The target was a bacterial anti-sigma factor antagonist.

Target sequence: MLSPSIRREQYGELEIVTLRGQFVGGKETDELRATLNEILQGQRHTILLDLSNVTYLNSTALGVLIAAHSSITKRGGKIALCGLSESLENIFVITKLSMVFDIYRDRDAAIQALLSSSTNM

Starting nanobody, numbered sequentially along the chain: DVQLVESGGGLVQPGGSLRLSCVASGFPIGKAITGWVRQAPGKGLEWVSYIYLLGRTKYADSVEGRFAISRDNAKNTLYLQMNRLKPEDTAVYYCAKEYFYDPDTGELHYEIAGQGTQVTVSS

Computed backbone of the complex, before any changes:
Amino acid sequence: MLSPSIRREQYGELEIVTLRGQFVGGKETDELRATLNEILQGQRHTILLDLSNVTYLNSTALGVLIAAHSSITKRGGKIALCGLSESLENIFVITKLSMVFDIYRDRDAAIQALLSSSTNM
Amino acid sequence: DVQLVESGGGLVQPGGSLRLSCVASGFPIGKAITGWVRQAPGKGLEWVSYIYLLGRTKYADSVEGRFAISRDNAKNTLYLQMNRLKPEDTAVYYCAKEYFYDPDTGELHYEIAGQGTQVTVSS
Repeated sequence: MLSPSIRREQYGELEIVTLRGQFVGGKETDELRATLNEILQGQRHTILLDLSNVTYLNSTALGVLIAAHSSITKRGGKIALCGLSESLENIFVITKLSMVFDIYRDRDAAIQALLSSSTNM
Repeated sequence: DVQLVESGGGLVQPGGSLRLSCVASGFPIGKAITGWVRQAPGKGLEWVSYIYLLGRTKYADSVEGRFAISRDNAKNTLYLQMNRLKPEDTAVYYCAKEYFYDPDTGELHYEIAGQGTQVTVSS
């Protein structure tokens, strides 16, 4: 139904990456990996992944997110998620990724939290 | 070593209220999906209510509007406020934690680990 897409935008010190569709280990997941790696090579190391239009992530896609979290954390940065559907919340809880990632209800809540943290961290 | 310790049950008249508590240990309740299930005498387990990772709540039709689930992440405690109690609410109430998600059906499966707390609604 929805074609997969990845969109980047900058908001102050944040890199916001908006995902759409399903990420199931194909070309769309390879593109996600490449996008996150490109951001890691740049100047902004606070990343917000907006998943509000994501309908599914398989284990390969979750692995891409875990690797990005590991890499950004090694650089002293931060990566957070927002907009998880009920099914994605279930997946993140069962896989214990809710213990790994900061997860916010929506983009505005995430931006507020991430920009506030960066001033006193 | 997940532990769930229920309390707050008792004997109450129809129309009365009770507040159940569940102290969790072994995991942070604010990072999980937790809820309440109940077992009436001679019956199977019936789900009652759940609170999801980001605070969404769901209720069984039989209790919606009468029961309210909440949690206090700092105390690692789950609550169930039960109002306008009816004799059919009589059951042992257990708090429950997610353990499995079925992507084919969209159902989240829960486990219990505590002894439960008895609620008896009777004149």

All structures and binding changes described here were predicted by computation, not measured.

## Mutant 1: Leu53Phe

Leu53, in the binder's CDR2 loop, rested against target Val93 and Ser98. With phenylalanine there, predicted binding was improved, and this became the working design.

The ring kept both contacts and also reached target Glu89 and Ile103, while the binder backbone at 53 and 54 gained hydrogen bonds to Glu89. Binder Tyr52 picked up Glu89 too, although binder Glu98 lost target Ile94 and binder Tyr101 lost target Ser87. The larger side chain probably covered this mostly hydrophobic patch more fully.

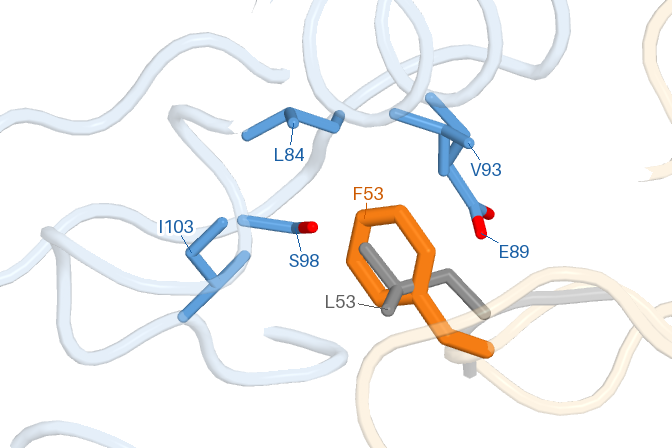
Leu53Phe near target Glu89, Val93, Ser98 and Ile103, with the old side chain gray, the new one orange and target residues blue. In every panel, a dashed line is a polar contact in that particular model; the text counts only contacts that most of the models share.

## Mutant 2: Leu54Tyr and Tyr101Asn

Binder Leu54 lay against target Glu89, Ile103, Tyr104 and Arg105, while Tyr101 in CDR3 made a backbone hydrogen bond to target Asn90. The double replacement came out far behind in the prediction.

No reliable binding arrangement emerged. Tyrosine may have been too bulky at 54, but the two effects could not be separated.

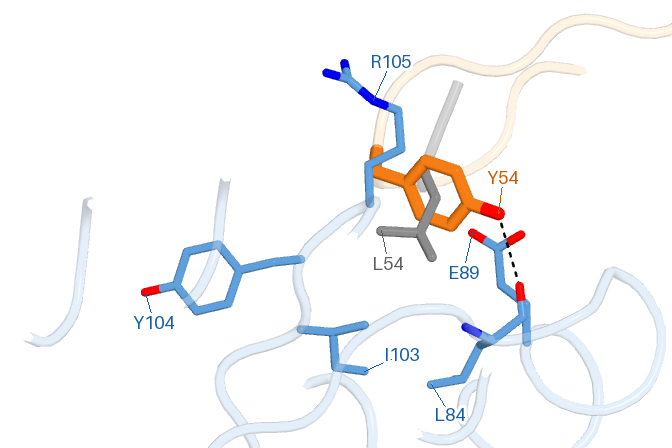
Leu54Tyr with target Leu84, Glu89, Ile103, Tyr104 and Arg105.

## Mutant 3: Tyr52Arg

Tyr52 in CDR2 hydrogen-bonded to target Glu86 and leaned on both Glu86 and Glu89. Arginine in its place was far inferior by the score.

A positive charge beside two glutamates looks attractive on paper, yet the mutant could not be placed with confidence. The fit of the ring may have mattered more than charge.

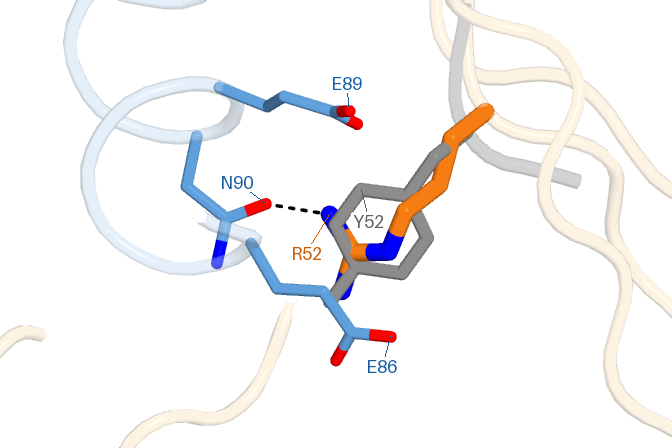
Tyr52Arg beside target Glu86, Glu89 and Asn90.

## Mutant 4: Arg56Phe

Arg56, further along CDR2, formed a salt bridge with target Glu89, hydrogen-bonded to the Leu84 backbone and touched Ser85. Phenylalanine here sharply reduced predicted binding.

The new contacts were uncertain, but a phenyl ring offers neither a charge nor a hydrogen-bond donor, which plausibly explains the loss.

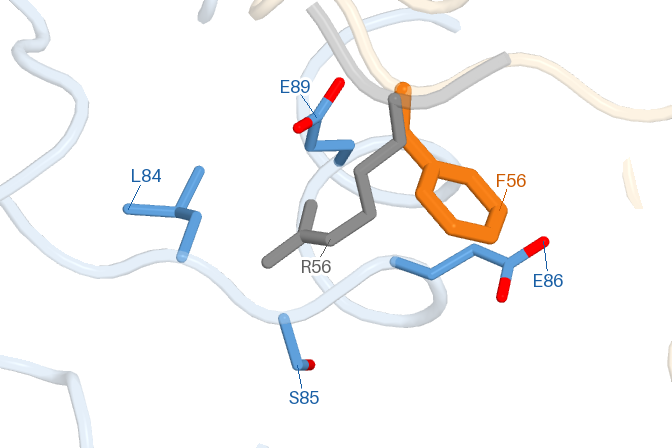
Arg56Phe with target Leu84, Ser85, Glu86 and Glu89.

## Mutant 5: Lys31Phe and Phe53Ser

Lys31 in CDR1 touched target Met99 and made a backbone hydrogen bond to Ser98. Binder Phe53 covered target Glu89, Val93, Ser98 and Ile103. Replacing both put the mutant far behind the working design in the prediction.

There was no dependable complex to inspect. Serine probably left the hydrophobic patch uncovered, though losing the lysine could also have contributed.

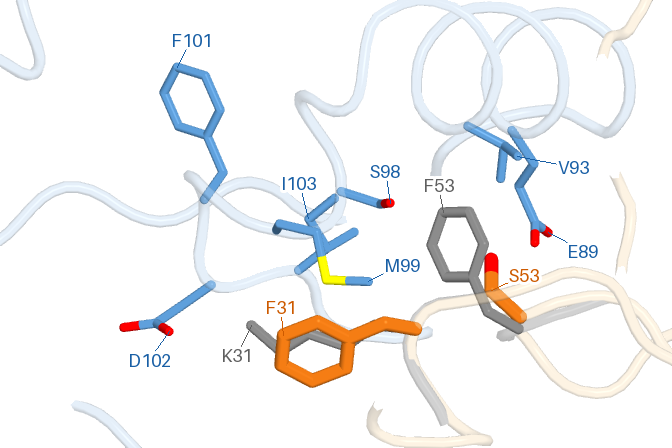
Lys31Phe and Phe53Ser, overlaid on the earlier design's pose, near target Val93, Ser98, Met99 and Ile103.

## Mutant 6: Ile33Trp

Ile33 in CDR1 sat against Asn90 and Val93 on a target helix. By the score, the tryptophan mutant was greatly inferior.

Its position on the target was unresolved. A likely reading is that the indole needed more room than the helix face allowed.

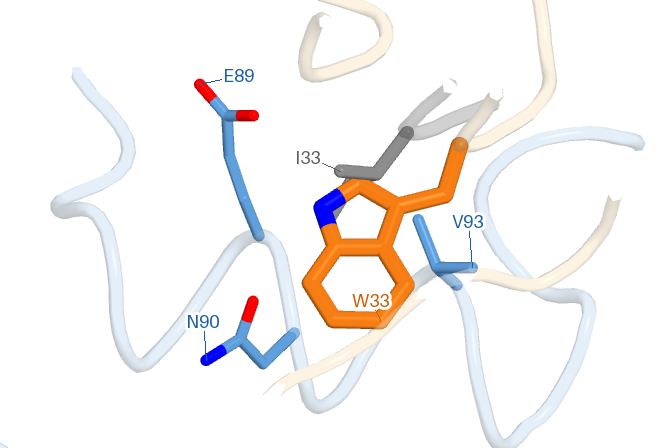
Ile33Trp next to target Glu89, Asn90 and Val93.

## Mutant 7: Tyr52Leu and Phe53Arg

Binder Tyr52 faced target Glu86 and Glu89, and its neighbour Phe53 occupied the patch around target Val93 and Ile103. Predicted binding was greatly reduced when both rings were replaced.

The model found no convincing placement. Burying a charge on the hydrophobic patch could have been costly, as could losing the tyrosine.

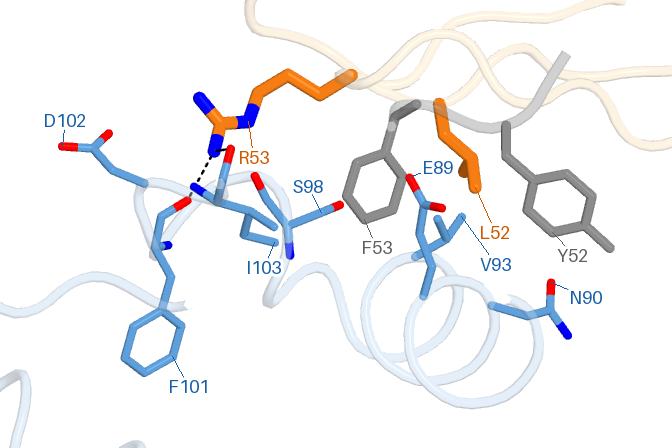
Tyr52Leu and Phe53Arg with target Glu89, Asn90, Val93, Ser98 and Ile103.

## Mutant 8: Leu54Arg

Binder Leu54 was tucked between target Glu89 and the loop from Ile103 to Arg105. The arginine mutant came out far behind in the prediction.

No trustworthy contacts could be read from it. A long, charged side chain may have fitted poorly there, particularly so near target Arg105.

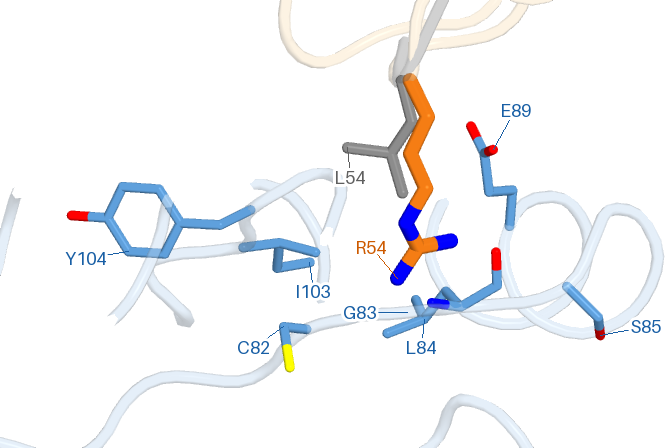
Leu54Arg, overlaid on the earlier design's pose, with target Leu84, Glu89, Ile103 and Tyr104.

## Mutant 9: Leu54Met

The same leucine, against target Glu89, Ile103, Tyr104 and Arg105, was exchanged for methionine. Predicted binding was strongly reduced.

The complex was too uncertain to explain so large an effect from so mild a change. Hydrophobicity alone seemed insufficient, and leucine's compact, branched shape may have been important.

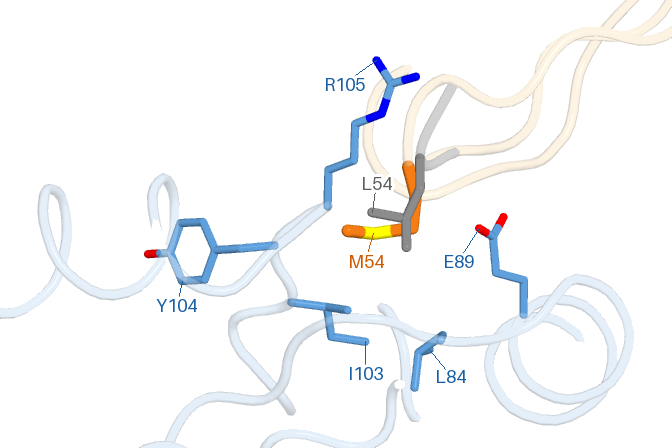
Leu54Met among target Leu84, Glu89, Ile103, Tyr104 and Arg105.

## Mutant 10: Phe100Tyr and Tyr101Leu

In CDR3, Phe100 touched target Ile94, and Tyr101 held target Asn90 through a backbone hydrogen bond. This pair came out ahead in the prediction, so both replacements joined Phe53 in the working design.

Tyr100 still touched Ile94, and Leu101 kept the backbone bond. The contacts therefore did not explain the gain, and neither replacement could be credited alone.

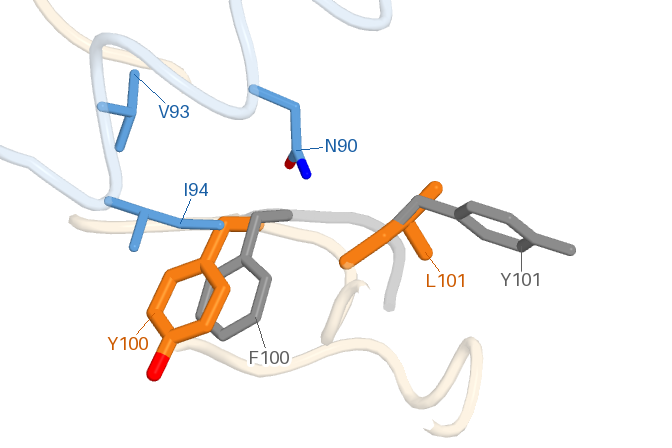
Phe100Tyr and Tyr101Leu beside target Asn90, Val93 and Ile94.

## Mutant 11: Tyr52Gly

Glycine removed the binder ring that lay across target Glu86 and Glu89. The result was inferior by the score to the updated working design.

Gly52 only grazed Glu89, and binder Leu54 no longer rested on target Arg105. The ring probably both supplied contact surface and helped position the loop.

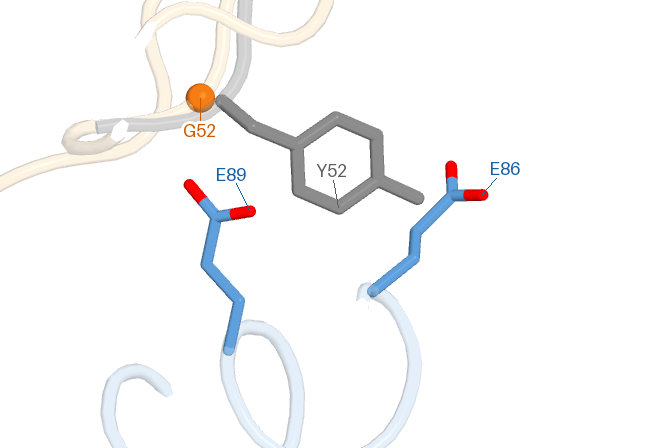
Tyr52Gly with target Glu86 and Glu89.

## Mutant 12: Tyr52Arg with the altered CDR3

Arginine again replaced binder Tyr52 opposite target Glu86 and Glu89, now with Tyr100 and Leu101 in the binder. Predicted binding was reduced by a wide margin.

No reliable complex emerged. Seeing this in two backgrounds suggested that the difficulty lay with the replacement itself.

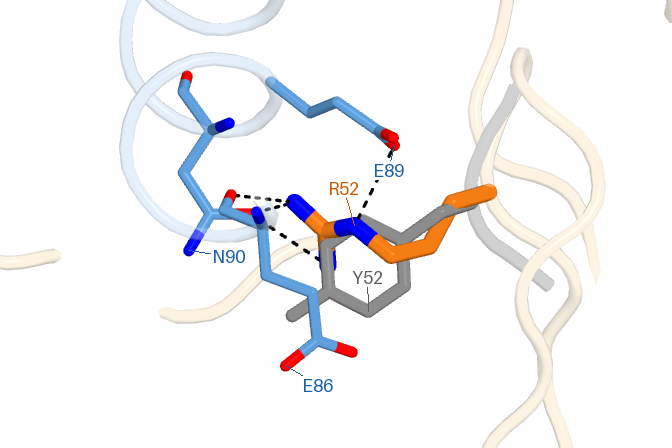
Tyr52Arg near target Glu86, Glu89 and Asn90.

## Mutant 13: Tyr52Val and Arg56Tyr

In the working design, Tyr52 and Arg56 both touched target Glu86, and Tyr52 also met Glu89. The prediction left this double mutant far behind.

Its binding geometry remained unclear. A ring at 56 apparently could not make up for removing both the ring at 52 and a positive charge beside the glutamates.

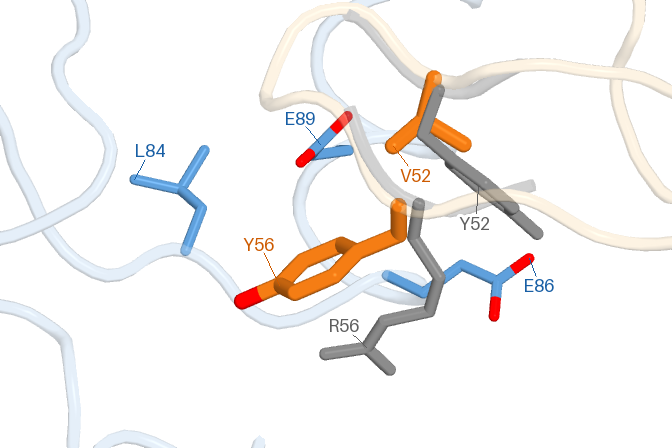
Tyr52Val and Arg56Tyr with target Leu84, Glu86 and Glu89.

## Mutant 14: Tyr52Asn and Arg56Trp

The same two binder residues, facing target Glu86 and Glu89, became a small amide and a large aromatic. This combination was far inferior by the score.

Without a credible placement, the cause was uncertain. Lost packing at 52, lost charge at 56 and the bulk of tryptophan were all candidates.

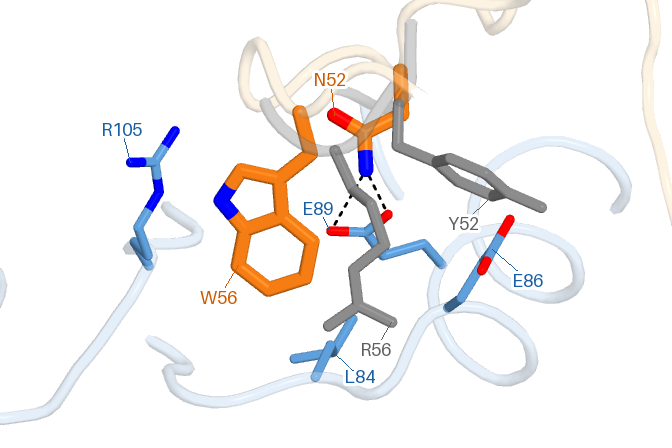
Tyr52Asn and Arg56Trp near target Leu84, Glu86, Glu89 and Arg105.

## Mutant 15: Tyr52His and Leu101Ser

Binder Tyr52 contacted target Glu86 and Glu89, while the backbone of binder Leu101 bonded to target Asn90. With both replaced, predicted binding was greatly reduced.

His52 kept both contacts and added a hydrogen bond to Glu89. Ser101 kept the backbone bond and added another hydrogen bond to Asn90. However, binder Phe53 lost its backbone bond to Glu89. The new polar contacts may not have repaid that loss and the cost of shedding water, though neither replacement was tested alone.

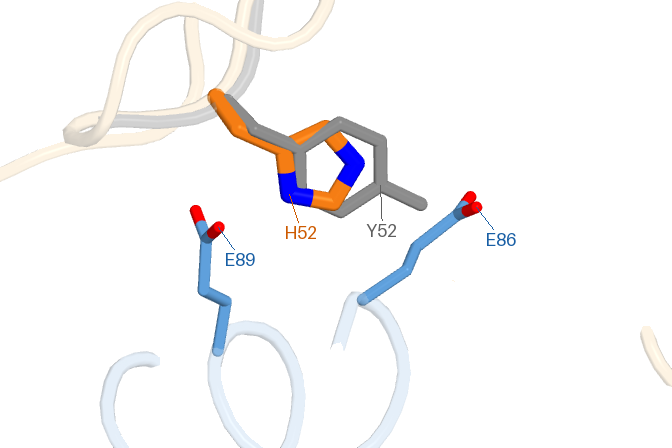
Tyr52His beside target Glu86 and Glu89.

## Mutant 16: Leu101Thr

Threonine replaced binder Leu101, whose contact with target Asn90 was a backbone hydrogen bond. The mutant was superior by the score and became the working design.

Thr101 made the same bond, so the contacts offered no explanation. A smaller, beta-branched residue may have suited the shape of the loop.

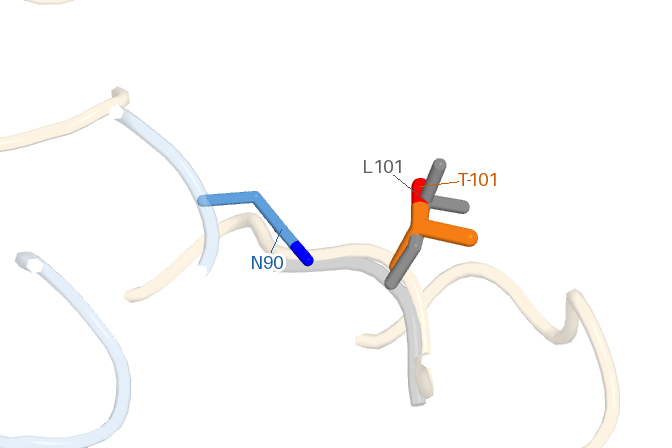
Leu101Thr with target Asn90.

## The resulting design

Mutant 16 was the best overall, carrying Leu53Phe, Phe100Tyr and Tyr101Thr relative to the start. It came out far ahead of the starting nanobody in the prediction, with moderate confidence in the modelled interface.

Final sequence: DVQLVESGGGLVQPGGSLRLSCVASGFPIGKAITGWVRQAPGKGLEWVSYIYFLGRTKYADSVEGRFAISRDNAKNTLYLQMNRLKPEDTAVYYCAKEYYTDPDTGELHYEIAGQGTQVTVSS

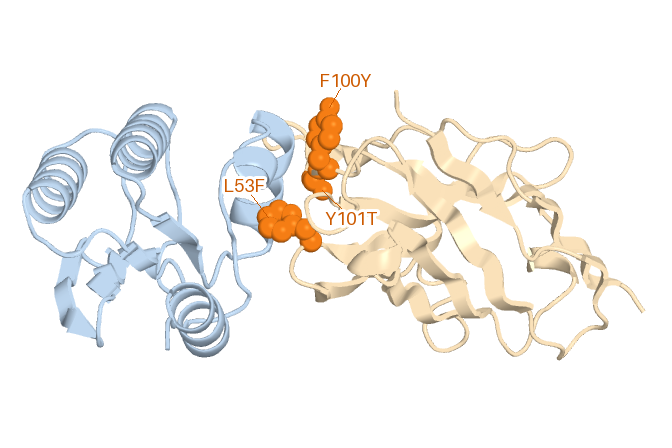
The whole final complex, with the target pale blue, the binder pale orange and side chains that differ from the start as orange spheres.

## What the predictions favored

CDR2 carried much of the modelled interface. The predictions favored phenylalanine at binder position 53, over target Phe92, Val93 and Ile103, and leucine at 54, against the target loop from Ile103 to Arg105. Target Glu86 and Glu89 were best served by a tyrosine at 52 with positive charges nearby: in the final model, binder Arg56 formed salt bridges with both, and Lys58 with Glu86.

In CDR1, Ile33 met target Val93, and Lys31 reached target Ser98, Met99 and Asp102. In CDR3, the favored combination was an aromatic at 100 against target Ile94 and threonine at 101, a position whose backbone bond to target Asn90 survived several different side chains.

The predictions argued against arginine or glycine at 52, arginine or even methionine at 54, phenylalanine at 56 and tryptophan at 33. Polar residues at 53 also fared badly, though only tested in pairs. Overall they favored preserving the close fit of CDR2 over adding a charge or hydrogen bond that merely looked complementary.